Interviewer: A loop tyrosine sits beside a methionine-rich stretch of strands on our target, a PqqD family protein from Brevundimonas sp.

The target's sequence is MSIGGTARLARGKDVMAAVLDDTVMLMSAESDGYYGLDGVARAVWDRLETPATFDEVHAHLVAMFEHDPEAIRADLIAFVEDASAEGVLDVA

Our first template, a 93-residue minibinder, is RRIPLADRRSFLARPFRRVRLSLEQLAAMLLQILAQVDKPDKVRWFAEAVRKFGKDNPDDADIQRELQRIDDELAENPDNLDRLAALLERIAR

The predicted pose of the binder on its target:
Amino acid sequence: MSIGGTARLARGKDVMAAVLDDTVMLMSAESDGYYGLDGVARAVWDRLETPATFDEVHAHLVAMFEHDPEAIRADLIAFVEDASAEGVLDVA
Amino acid sequence: RRIPLADRRSFLARPFRRVRLSLEQLAAMLLQILAQVDKPDKVRWFAEAVRKFGKDNPDDADIQRELQRIDDELAENPDNLDRLAALLERIAR
């Protein structure tokens, strides 16, 4: 299933986050592991301090990073799918 | 000003992935969990962090001993976390 541009993204409801240097370290009650977000992935997490649509997060990344917008979109889709599968992000 | 990614792999470097913590990183994370006084679930998250780390390091006797010290200190002094925080600060160094 493809993530549409109007899909609403939010931080997962049962996630614990800690900031260690430049990395956000995460735990989710829905998975058995730790996750570290830095660089661009951290930028996504930080933007979702308040919920936003996929297109809004994509536009944020395009404005922040000098890179092909279509490549950013493809990578964001993959990131959101993986993070959602681990309960770190909610997709509605 | 935009940040260039020209010499990077994917802009996310990798798909979202599980990481392994060092004992020092765990202690730092536990300190931040304790500091979240407005979270009613912080004791549960503390226990979850210790549990996940122990599962990642099942055969490391030194790590298992430190995890037991952390658990014992929490159980012995549940109303005064200053000693637990001091222990975690030493480990995080």

How should I read the outcomes?

Designer: Each compares a mutant with the template, the best binder so far. Structures and changes in binding are all predictions, not measurements.

Interviewer: What do R18K, in the binder's strand, and K55Y and D56R, in its third helix, do?

Designer: They are predicted to destabilize the complex. Lys18 gains a salt bridge to target Asp32, but Tyr55 gives one up, and Arg56 only grazes that loop.

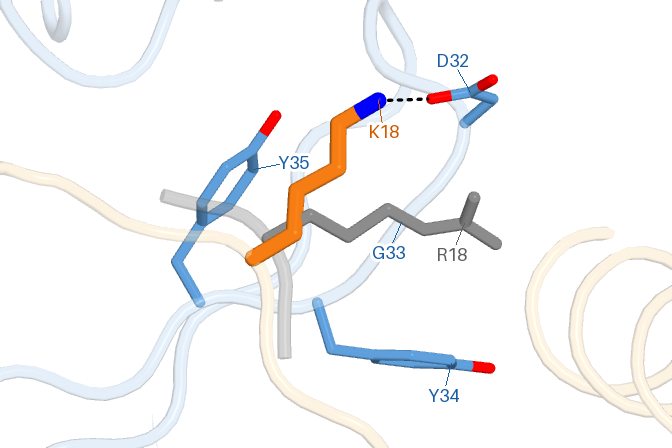
R18K beside target Asp32 and Tyr35, with the old side chain gray, the new one orange and target residues blue. Here and below, any dashes link polar atoms that lie close in one sampled model; the text follows the consensus of the predictions, so the two can differ.

Interviewer: And L12M, Q32D and F53I, across the first three helices?

Designer: That mutant is predicted to bind worse. Met12 keeps target Val40 and Phe79 but loses Ala41 and Asp75. Ile53 drops a backbone hydrogen bond to target Tyr34, the loop tyrosine, while position 32 keeps its contacts.

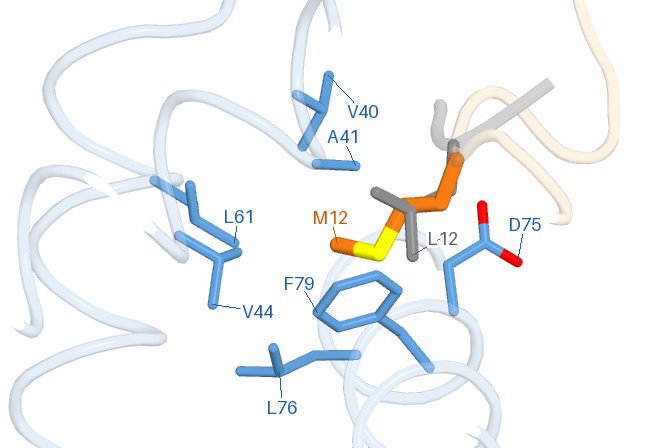
L12M with target Val40, Ala41, Asp75 and Phe79.

Interviewer: What about L5Y in the opening loop and F11Y in the first helix?

Designer: The pair comes out behind in the prediction. Phe11 nestles against target Val40, Leu61 and Ile72, whereas Tyr11 leaves for Asp38, perhaps because a hydroxyl suits that greasy patch poorly. Tyr5 now reaches target Ile72 and Asp75.

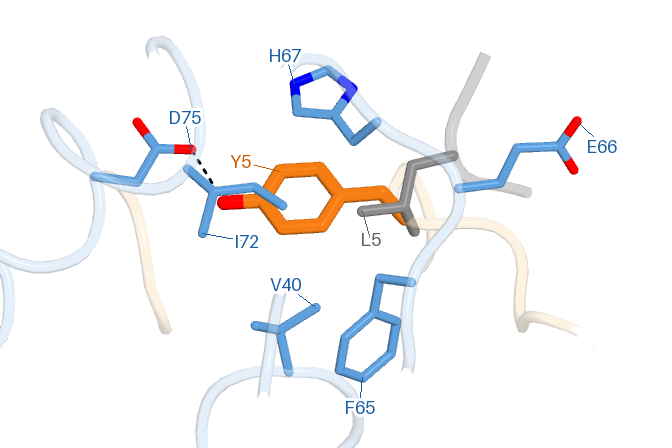
L5Y with target Phe65, His67, Ile72 and Asp75.

Interviewer: How about Q25I, in the second helix, with K52R and K55F?

Designer: Worse binding is predicted. Arg52 loses the lysine's contact with target Gly33 and Tyr34, and Phe55 cannot form the salt bridge to target Asp32. Position 25 stays peripheral.

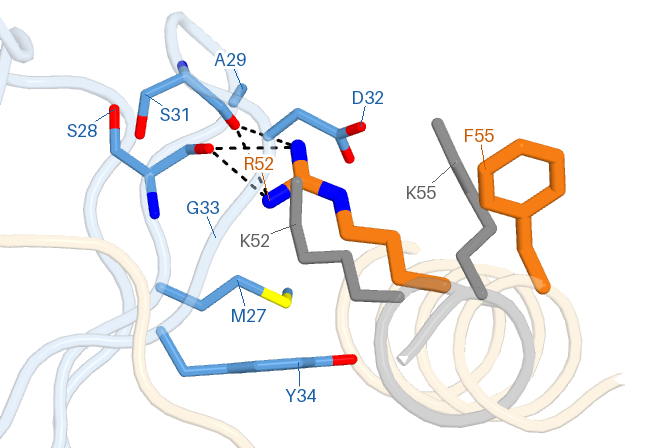
K52R and K55F with target Met27, Asp32 and Tyr34.

Interviewer: Take I3F, F16I and K52G.

Designer: Together they are predicted to destabilize the complex. Phe3 loses backbone hydrogen bonds to target Met64 and Glu66. In the strand, the smaller Ile16 misses target Leu37 and Phe79, and Gly52 has no side chain to lay against target Tyr34.

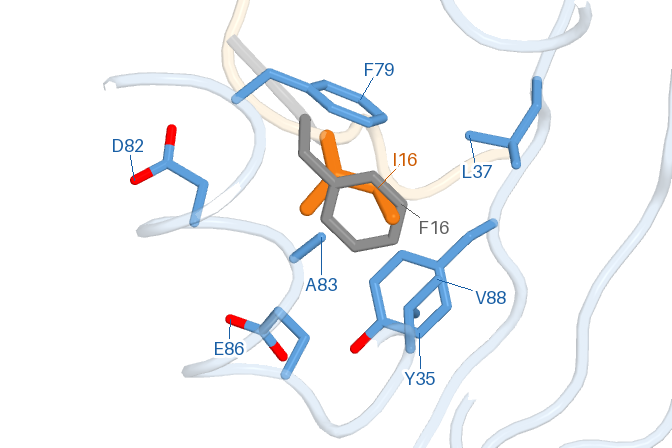
F16I with target Tyr35, Leu37 and Phe79.

Interviewer: What happens with Q25M and E48R?

Designer: The prediction puts this mutant behind. Both new side chains merely skim the target, while salt bridges from binder Arg44 and Lys55 to target Asp14 and Asp32 disappear.

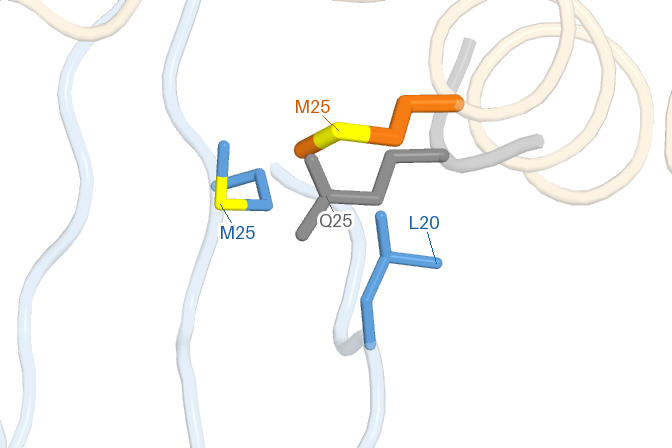
Q25M with target Leu20 and Met25.

Interviewer: And A49Y with R51H, both in the third helix?

Designer: The mutant is predicted to bind worse. Tyr49 adds contact with target Ser28 and Tyr34, but His51 loses the arginine's salt bridge to target Asp32. Lost charge pairing may outweigh the added surface.

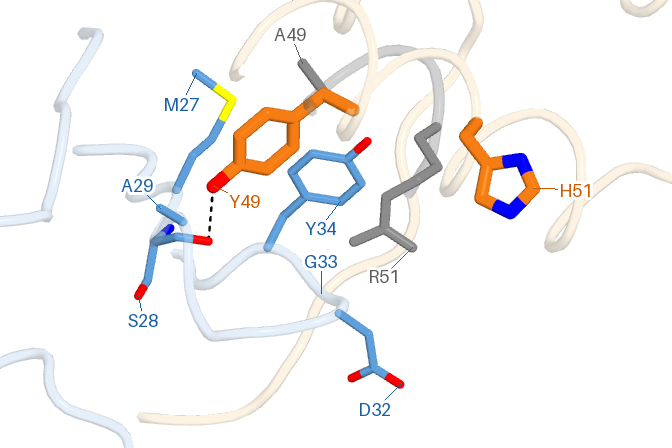
A49Y and R51H with target Ser28, Asp32 and Tyr34.

Interviewer: What of R2S and F16Y?

Designer: They come out behind in the prediction. Arg2 lies along target residues 62 to 66, hydrogen bonding to their backbone, and the short serine lets go. Tyr16 keeps most of the phenylalanine's partners but loses target Val88.

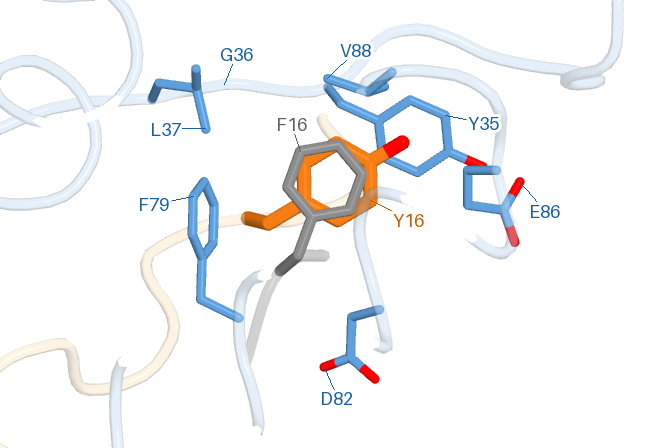
F16Y with target Tyr35, Phe79 and Val88.

Interviewer: Suppose two strand neighbours change, F16T and R17F?

Designer: That is predicted to destabilize the complex. Thr16 vacates the phenylalanine's pocket. Phe17 takes over target Tyr35, Asp82, Ala83 and Glu86 but not Leu37 or Phe79, so it seems an incomplete substitute.

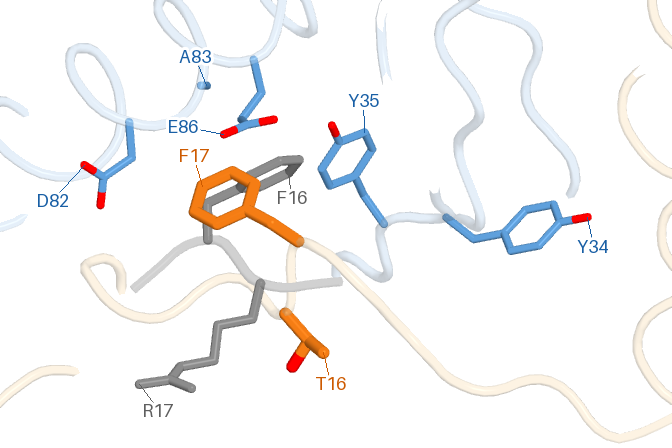
F16T and R17F with target Tyr35, Asp82 and Glu86, the old binder laid onto the new pose.

Interviewer: How do P15A, ending the first helix, and M29S, in the second, fare?

Designer: Predicted binding is worse. Met29 rests on target Ala18, Met27 and Tyr34, a largely nonpolar surface that the small, polar serine hardly reaches. Ala15 makes only glancing contacts.

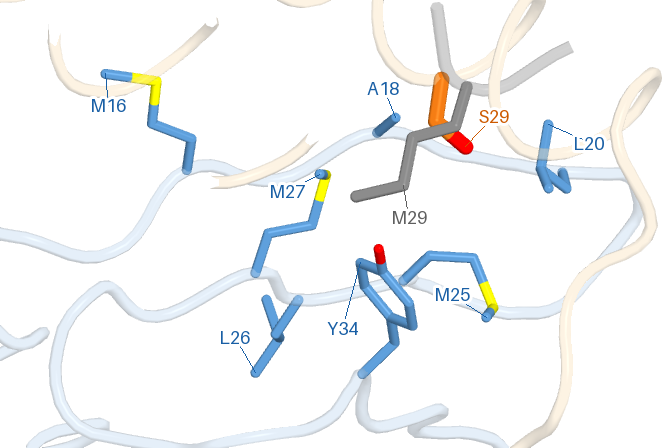
M29S with target Ala18, Met27 and Tyr34.

Interviewer: And I3Y, F11M and R17Y?

Designer: This mutant falls behind in the prediction. Met11 withdraws from the phenylalanine's patch, and Tyr3 shifts toward target Val40 and Ile72, abandoning its backbone pairing. Tyr17 remains marginal.

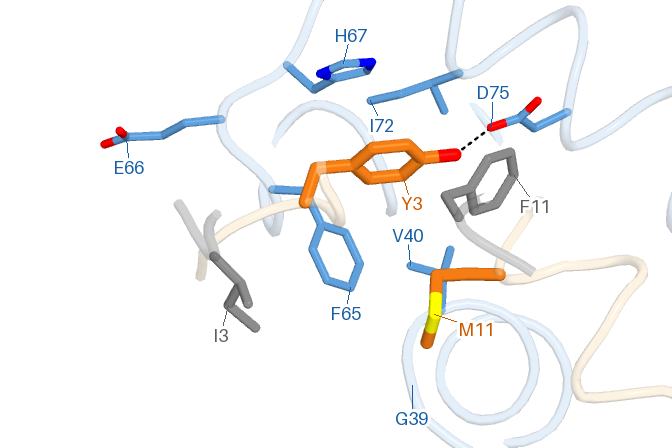
F11M and I3Y with target Val40, Phe65 and Ile72, the old binder laid onto the new pose.

Interviewer: What about R2K, P15G and M29F?

Designer: They are predicted to stabilize the complex, and all three enter the template. Phe29 keeps the methionine's partners and adds target Met16, Ala17, Met25 and Leu26, suggesting that a broad ring suits these strands. Gly15, which has the amide hydrogen proline lacks, pairs with the backbone of target Asp38, and binder Arg17 pairs with target Gly36. Lys2 preserves most of the arginine's contacts. No single mutation can be given the credit.

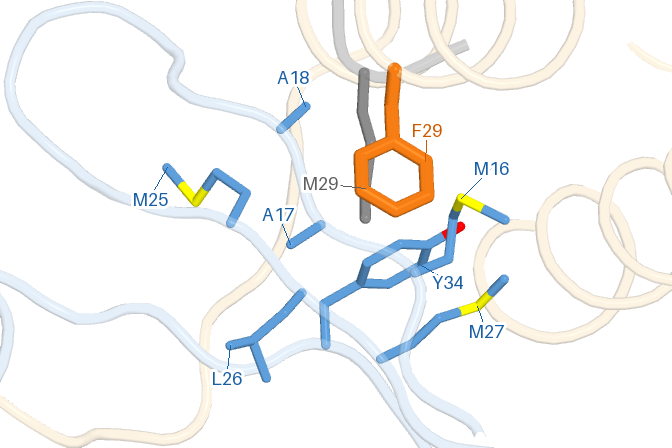
M29F with target Met16, Met25, Met27 and Tyr34.

Interviewer: What do R18L and E48H do?

Designer: The mutant is predicted to bind worse than the new template. Leu18 retains target Gly33 and Tyr35, and His48 adds target Ala29, so local contacts don't explain it. Elsewhere, binder Phe29 and Ala49 lose target Met27.

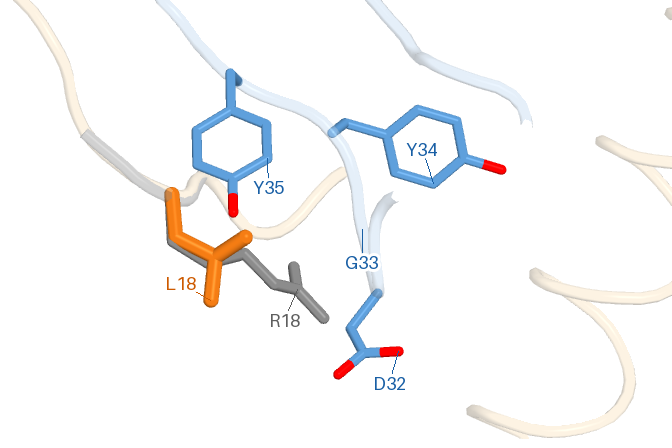
R18L with target Gly33 and Tyr35.

Interviewer: And I3T, L5F and V19I, all in loops?

Designer: Predicted binding is essentially unchanged, so the template stays. Thr3 preserves the backbone pairing. Ile19 gains target Met25 while Phe5 loses target Val40 and Phe65, changes that may cancel.

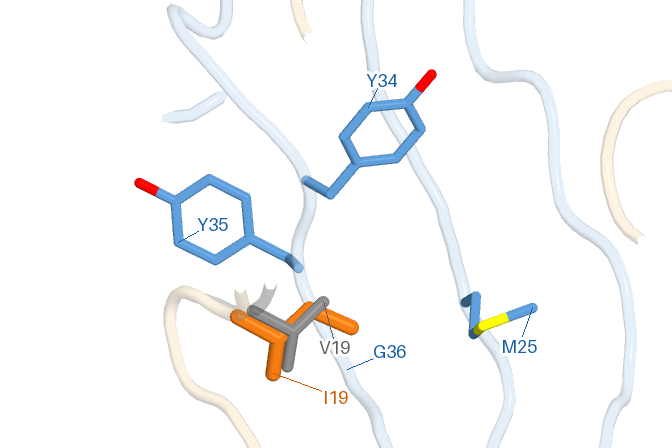
V19I with target Met25, Tyr34 and Tyr35.

Interviewer: How about S10G, in the opening loop, with A75E, in the fourth helix?

Designer: This pair comes out ahead in the prediction and joins the template. Ser10 only brushes target Asp75 in the preceding template, whereas Gly10 hydrogen bonds to it through the backbone. The backbones of binder Asp7 and Arg8 also engage target His67. Glycine's flexibility may let the loop settle, though its effect isn't separated from that of binder Glu75, which makes no lasting contact.

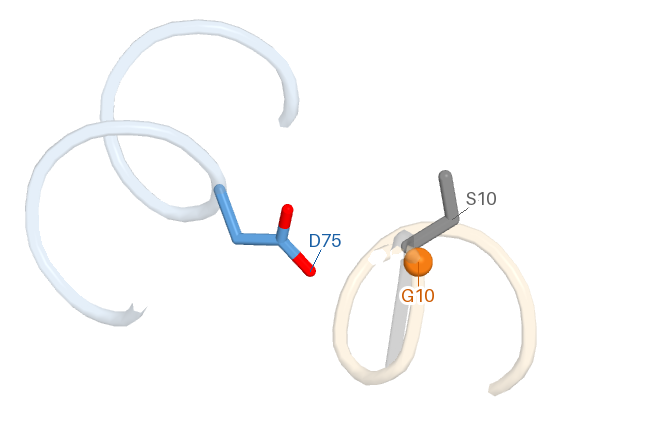
S10G with target Asp75.

Interviewer: What follows from R9S and F16L?

Designer: They are predicted to destabilize the complex. Ser9 loses the arginine's salt bridge to target Asp75, and the loop's new hydrogen bonds go too. Leu16 gains target Glu86 but loses Leu37 and Ala83.

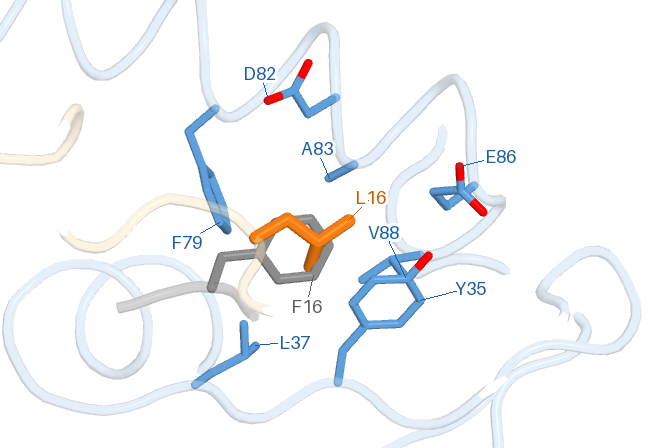
F16L with target Leu37, Phe79 and Ala83.

Interviewer: And F16L with E48I and D62E?

Designer: Binding is again predicted to be worse. Here Leu16 keeps all the ring's partners, so the cause is unclear. Ile48 loosens from target Met27, binder Glu62 stays off the interface, and the opening loop loses hydrogen bonds to target His67.

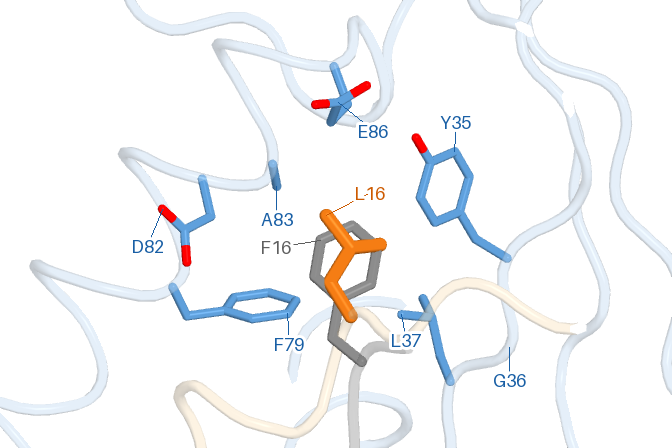
F16L with target Tyr35, Leu37 and Phe79.

Interviewer: What about F16L with L5P and, in the fifth helix, R90E?

Designer: That comes out behind in the prediction. Pro5 gives up target Val40, Phe65 and His67, perhaps because proline constrains the loop. Leu16 misses target Leu37, and position 90 is off the interface either way.

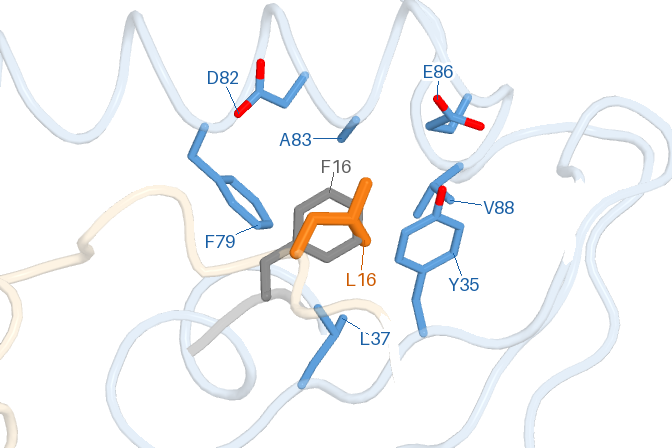
F16L with target Leu37, Phe79 and Val88.

Interviewer: Which design is best overall?

Designer: The one carrying R2K, S10G, P15G, M29F and A75E. It is predicted to bind far better than the start, with a confidently modelled interface.

Its sequence is RKIPLADRRGFLARGFRRVRLSLEQLAAFLLQILAQVDKPDKVRWFAEAVRKFGKDNPDDADIQRELQRIDDELEENPDNLDRLAALLERIAR

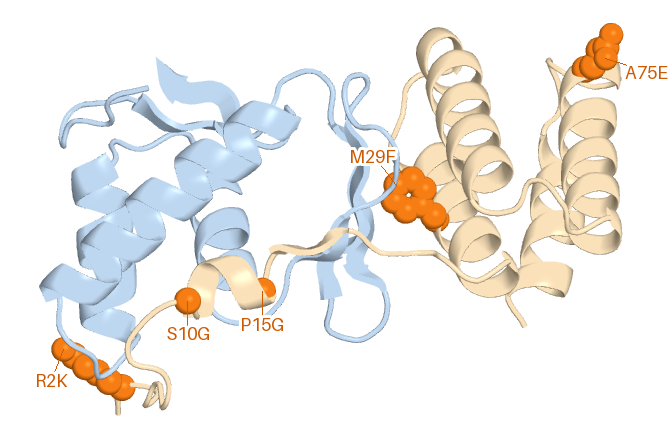
The final complex, with the target pale blue, the binder pale orange and side chains that differ from the start as orange spheres.

Interviewer: So what does this target want from a binder?

Designer: The predictions favor hydrophobic anchors: binder Phe11 and Leu12 around target Val40, binder Phe16 against target Leu37 and Phe79, and binder Phe29 and Trp45 across the methionine-rich strands. They favor glycines at binder positions 10 and 15, where the backbone makes hydrogen bonds, and preserved backbone pairing at 3, 17 and 19. Long basic side chains fit at 2, 9, 18 and 52, with Arg9 and Arg18 meeting target Asp75 and Asp32.

Because the mutations come in groups, the cautions are inferences: avoid shrinking the aromatic anchors or adding hydroxyls to them, shortening those basic side chains, or putting proline at position 5.